Variants of a minibinder against a putative Se/S carrier protein

The target is a putative Se/S carrier protein-like domain-containing protein from Gammaproteobacteria, or possibly one domain of it. The binder is a helical miniprotein of 91 residues.

Target sequence: MNEEFLYLFHSTLGTVRLRKRLELHGQSFRVCDVPRQLSAGCGLAIRLHCPPDEWQQWCQNSETAAVFRCEADGDYQELARYPADSQDMAKQTPVAGSRSHG

Starting design: SSPEETARYFKAVFRNLRNELKRLYRRVDAYPPSEETEILKAQLKELIKQASENEGKKHKDRDKARGIVLKILSKILEVHERFMEIVKRNQ

Co-folded model of the target and the binder:
């Protein structure tokens, strides 16, 4: 039985990367606003339905900020929260002449 | 939520997009220049303009604003992936 999950991201690049991956796998999803009760910040979130034991497969290393299960009454149950180690663009965009780590 | 809340929300979303684009622009600009990187910088300047113009709008239609955001984001990803390909080839 499928349940609905909401994914939050550290950066907009994470949102688009998950969207692309979901499209490639044929997984239905919606891009939506971040619910106000979860954040006063900005950005976009992704909602999707999948089996309850499959939500972790859509988590992205260093890009996913949090995952919630969407409750029938409009509440959210936090399933996971991942601290930011670096921004995806900064981590994935090397600076010319940057020092090489051996 | 209210039209004022929607406008405030998307103003912040477009501001974040503009800032992300400027960071990517600076990283490409710091990379040794080539014909390929000059094309990427031109694309980023156009996207920064689009994000800035949308930051200045009072978006009241969530679906329409979200569509614009997604279109810009898809282009950011394409530019970012192309830049990473250039970097990998030169390593």
């Amino acid at each position: 039985m499928n349940e609905e999950f909401l994914y939050l991201f550290h950066s907009t690049l994470g949102t688009v990367r998950l969207r692309k991956r979901l499209e490639l796998h044929g997984q239905s999803f919606r891009v939506c606003d971040v619910p106000r009760q979860l954040s006063a910040g900005c950005g976009l979130a992704i909602r999707l339905h999948c089996p309850p034991d499959e939500w972790q497969q859509w988590c992205q290393n260093s890009e996913t900020a949090a995952v919630f299960r969407c409750e029938a009454d409009g509440d959210y149950q936090e399933l996971a929260r991942y601290p930011a180690d670096s921004q995806d663009m900064a981590k994935q965009t090397p600076v010319a002449g940057s020092r090489s780590h051996g | 939520s209210s039209p004022e809340e929607t406008a405030r929300y998307f103003k912040a979303v477009f501001r974040n997009l503009r800032n992300e684009l400027k960071r990517l622009y600076r990283r490409v600009d710091a990379y040794p220049p080539s014909e390929e990187t000059e094309i990427l910088k031109a694309q980023l300047k156009e996207l920064i303009k689009q994000a800035s113009e949308n930051e200045g709008k009072k978006h009241k239609d969530r679906d329409k604003a979200r569509g614009i955001v997604l279109k810009i984001l898809s282009k950011i990803l394409e530019v970012h992936e192309r830049f990473m390909e250039i970097v990998k080839r030169n390593q």

On the target, the site combines a helical face bearing T12, L13, V16 and the basic R17, R19 and K20 with a strand surface formed by V31, C32, D33 and L44, next to the loop residues C42 and G43. The binder meets it with helices 1 and 3. All structures and binding outcomes here are computed, and none is measured.

Introduced into the starting design, L70F produces a predicted loss in binding. Binder L70, on helix 3, rests against target V31 and L44, whereas the phenylalanine variant cannot be placed reliably. A rigid ring may fit this spot less well than leucine, and the swap is dropped.

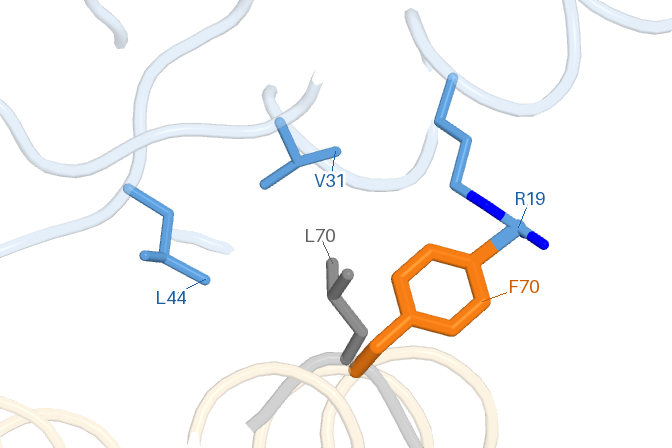
L70F is shown with the old side chain in gray, the new one in orange and target R19, V31 and L44 in blue. Throughout, dashed lines are the polar contacts of just the one model drawn; a bond that most other predictions lack is treated as absent in the text.

For Y9K/V87R, the model expects binding to fall below that of the start. Binder Y9, on helix 1, lies against target D33 and hydrogen-bonds to the backbone of V34 and G43, while binder V87, on helix 3, touches target P94. The variant's pose is uncertain, and this trial cannot divide the loss between the swaps. Neither is kept.

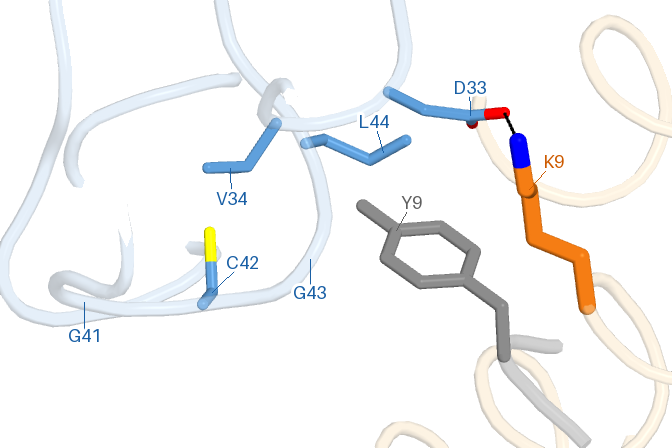
Y9K is shown with target D33, V34, C42 and G43.

Predicted affinity following I76M/E81D, with the start as reference, increases. On helix 3, binder I76 has no steady partner, but M76 reaches target L13, and the shorter acid at 81 trades a salt bridge with target K20 for one with R17. Elsewhere, binder Y9 loses its hydrogen bond to target V34, and binder L17 leaves target T12. Extra hydrophobic cover may explain the gain, although neither swap is tested alone. This becomes the best design so far.

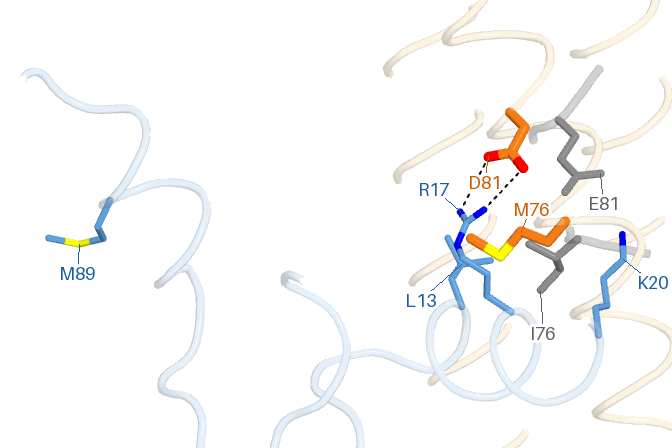
I76M and E81D appear beside target L13, R17 and K20.

Relative to that design, R66M is expected to improve binding. Binder R66, on helix 3, lies across target V31, C32 and L44 and forms a salt bridge with D33. Methionine keeps only V31 and L44, and binder V69 eases away from target L44. The gain despite a lost salt bridge suggests that this nonpolar strand patch prefers a long, uncharged side chain. M66 is carried forward.

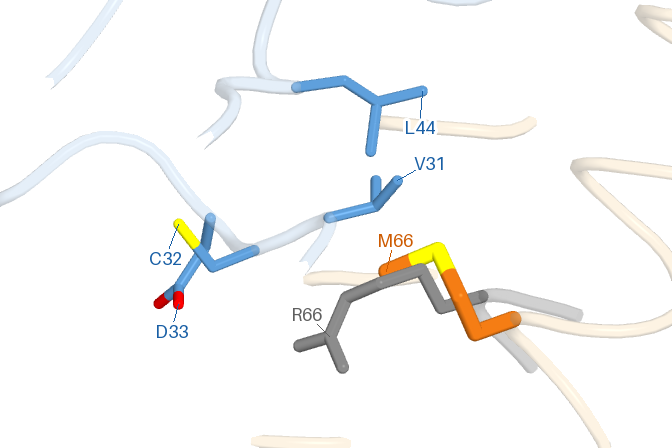
R66M is drawn with target V31, C32, D33 and L44.

The E20N/L70I variant is predicted to be a far weaker binder than the best design so far. In that design, binder E20 on helix 1 sits against target S11 and T12 and hydrogen-bonds to T12, backbone included, while binder L70 now touches target R19 and V31. Asparagine removes charge and reach, and isoleucine moves a branch close to the backbone. Either could matter, but there is no dependable pose to check, and both are discarded.

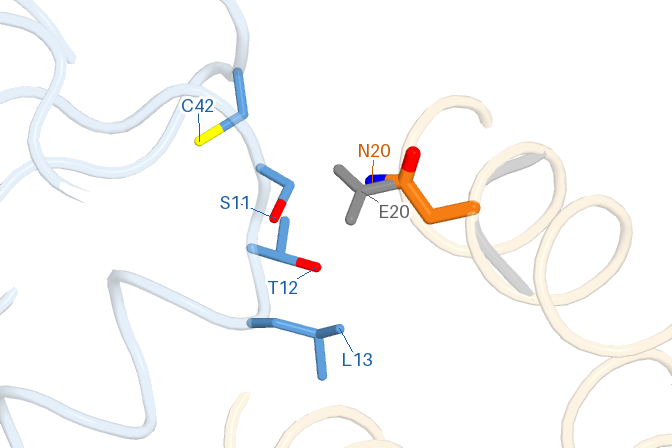
E20N is laid onto the earlier design's pose near target S11, T12 and L13.

Introduced into the best design so far, E20H/V69M produces a large computed loss in binding. Histidine replaces the acid that bonds to target T12, and methionine lengthens a helix 3 residue that only grazes target L44. The variant's placement is unresolved, and it is set aside. Suspicion falls on binder position 20, which this pair shares with the previous one, though neither trial isolates it.

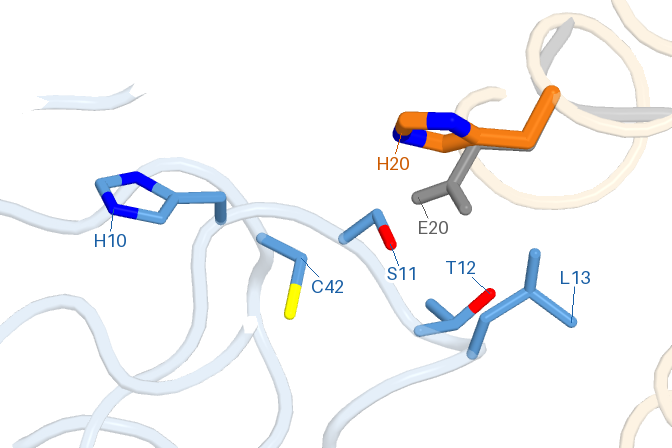
E20H is overlaid on the earlier pose beside target H10, S11, T12 and L13.

For M66S/V69I, the model expects binding to fall sharply. Serine is probably too short and polar to cover target V31 and L44 as binder M66 does. However, the added bulk at binder position 69, at the edge of target L44, may contribute, and the new contacts cannot be read with confidence. The binder keeps M66 and V69.

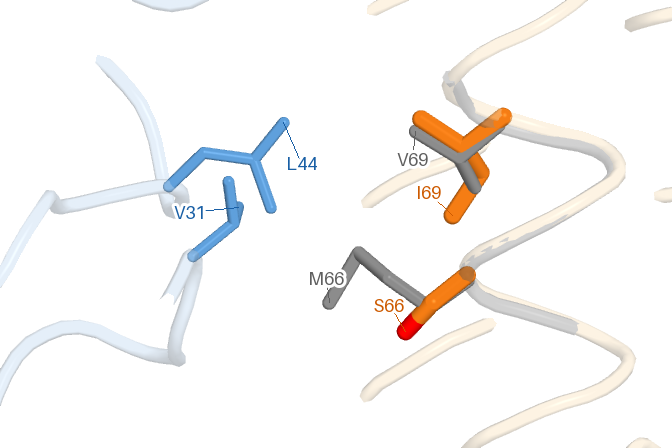
M66S and V69I are placed on the earlier pose with target V31 and L44.

Modelled affinity following L77M decreases against the best design so far. Binder L77, on helix 3, nestles among target L13, V16 and R17. Methionine retains these neighbors and adds target K20, so the contacts alone do not explain the loss. Leucine's compact, branched shape may fit better, and it stays.

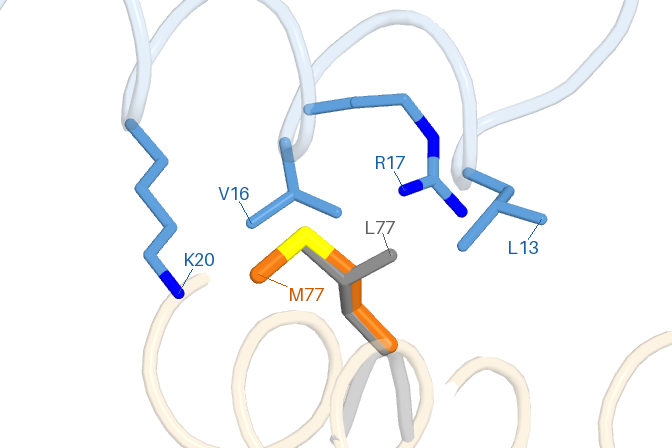
L77M is shown with target L13, V16, R17 and K20, the old binder laid onto the new pose.

What L77E does to predicted binding, relative to the same design, is reduce it greatly. Glutamate still touches target L13, V16 and R17, and it gains salt bridges to R17 and K20. The likely cost is stripping water from a charge beside nonpolar side chains, which the salt bridges apparently fail to repay. The swap is rejected.

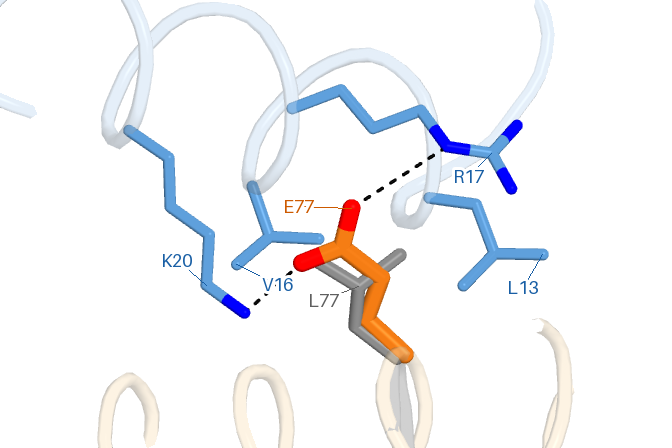
L77E appears among target L13, V16, R17 and K20, with the old binder superposed on the new pose.

The Y9K variant is predicted to bind about as well as the best design so far. Lysine stays against target D33 and adds a salt bridge to it, while the backbone hydrogen bond moves from target G43 to V34. Binder N16 and M66 also pick up target C42 and C32, respectively. One set of interactions seems to substitute for another, and Y9 is retained. This hints that V87R caused the earlier paired loss, although the surrounding design has since changed.

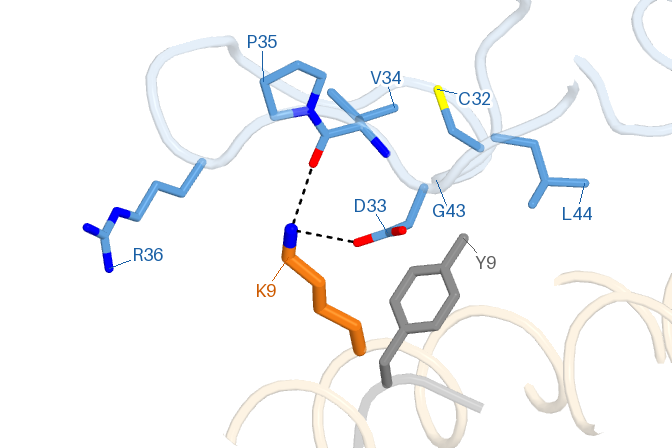
Y9K is drawn near target C32, D33, V34 and G43.

Introduced into the best design so far, E20D/H80L produces a steep loss in predicted binding. Aspartate preserves the charge of binder E20 but may fall short of target T12, while leucine replaces a helix 3 histidine that leans on target L13. With no trustworthy pose and both swaps made together, the cause remains open. Neither goes forward.

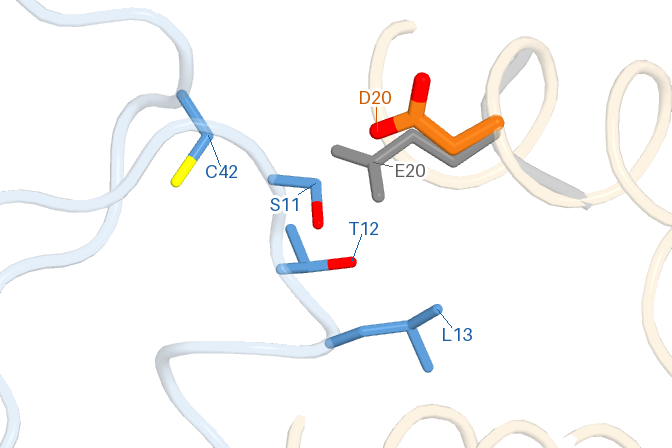
E20D is set onto the earlier pose beside target S11, T12 and L13.

For L73G, the model expects binding to rise substantially. Binder L73, on helix 3, presses on target T12 and V16, which glycine hardly brushes. The gains appear elsewhere: binder L17 regains target T12, binder E20 adds a hydrogen bond to the backbone of target L13, and binder M66 reaches target C32. Glycine usually destabilizes a helix, but here removing a side chain plausibly lets its neighbors settle closer to the target. This is now the best design so far.

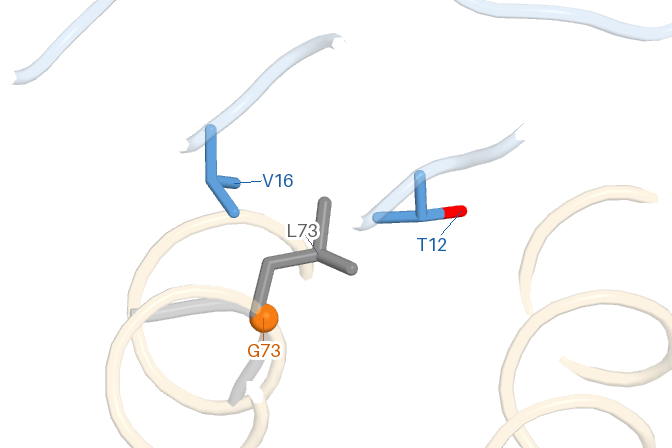
L73G is shown opposite target T12 and V16, with the old binder laid onto the new pose.

Computed affinity following L70W/L77V, with this new design as reference, decreases. Tryptophan keeps target R19 and V31 and adds T15 and V16, while valine keeps target L13 and V16 but loses R17. The binder shifts, gaining a hydrogen bond from its Y9 to target D33 and contact between its V13 and target L44. Meanwhile, binder Y9 and A12 leave target C42, and binder M66 leaves target C32. The large ring may displace the binder, or valine may underfill its place, and both leucines are kept.

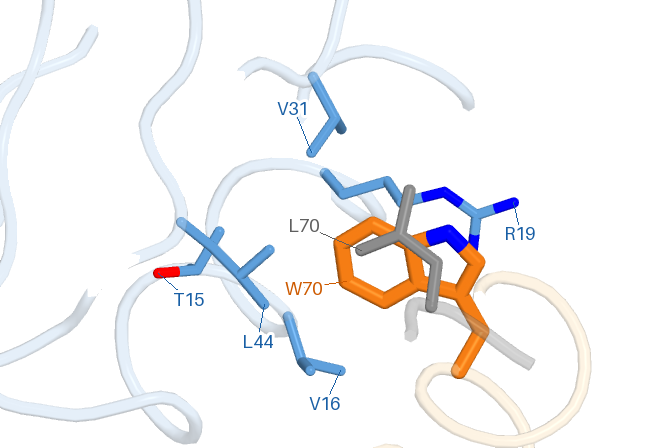
L70W is drawn with target T15, V16, R19 and V31.

Relative to the best design so far, E20K is expected to reduce binding severely. Binder E20 hydrogen-bonds to target T12 and to the backbone of T12 and L13, whereas lysine merely touches target S11. Binder M76 also loses target T12, and binder Y9 loses target C42. New contacts from binder Y9, N16 and V69 to target V34, C42 and L44, respectively, do not compensate. Backbone amides at the start of a helix welcome an acid, so a need for both negative charge and reach would fit this result and the paired trials with asparagine, histidine and aspartate. E20 stays.

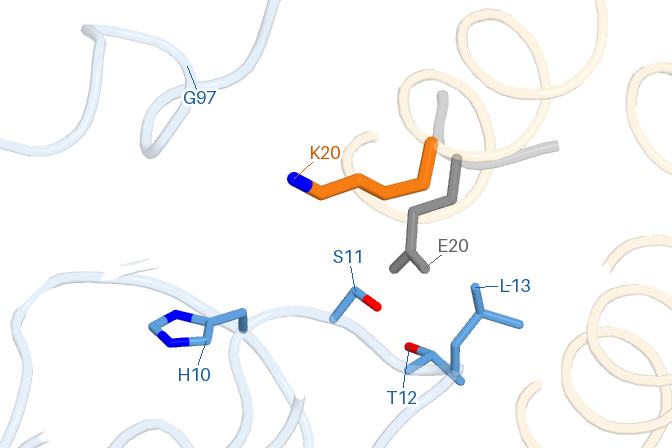
E20K appears beside target H10, S11, T12 and L13.

The H80S variant is essentially no different from the best design so far in predicted binding. Serine touches target L13 as histidine does, suggesting that the ring contributes little here. The swap is not adopted.

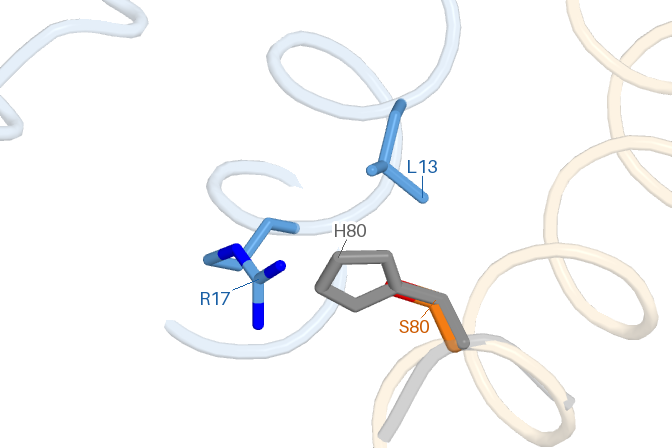
H80S is shown with target L13 and R17.

Introduced into the best design so far, R62H/D81A produces no net change in modelled binding. On helix 3, the salt bridge from binder R62 to target D33 gives way to a hydrogen bond and close contact from histidine. Alanine gives up the bridge to target R17, and binder L77 gains target K20. These salt bridges seem dispensable, perhaps because water competes for them, though the swaps could also offset each other. Neither is kept.

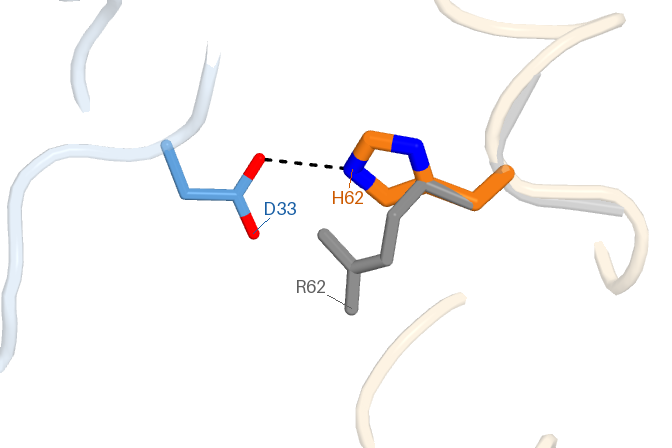
R62H is drawn facing target D33.

The best design overall carries R66M/L73G/I76M/E81D and is predicted, with a confidently placed interface, to bind far better than the start.

Final design: SSPEETARYFKAVFRNLRNELKRLYRRVDAYPPSEETEILKAQLKELIKQASENEGKKHKDRDKAMGIVLKIGSKMLEVHDRFMEIVKRNQ

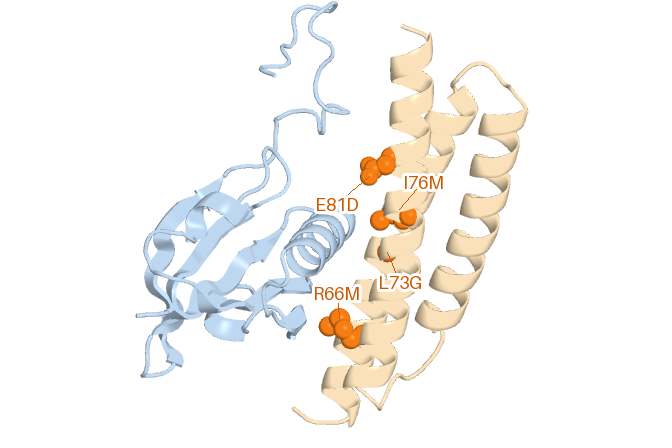
The whole final complex shows the target in pale blue, the binder in pale orange and the side chains that differ from the start as orange spheres.

The predictions favor a binder with glutamate at 20 to hydrogen-bond with target T12 and L13, and glycine over leucine at 73, apparently to leave room opposite target T12 and V16. They also favor nonpolar side chains of moderate size: methionine at 66 over target V31, C32 and L44, leucine at 70 against target R19 and V31, and leucine at 77 among target L13, V16 and R17. Binder M76 and D81 are supported only as a pair.

Binder positions 9, 62, 80 and 81 look more tolerant, at least of the swaps tried. The changes to avoid are replacing E20, putting an aromatic ring at 70, placing an acid or methionine at 77 and, less certainly, shrinking 66 to a small polar residue. Despite the charges around this site, the predictions reward close nonpolar fit and hydrogen bonds to the start of the target helix more than additional salt bridges.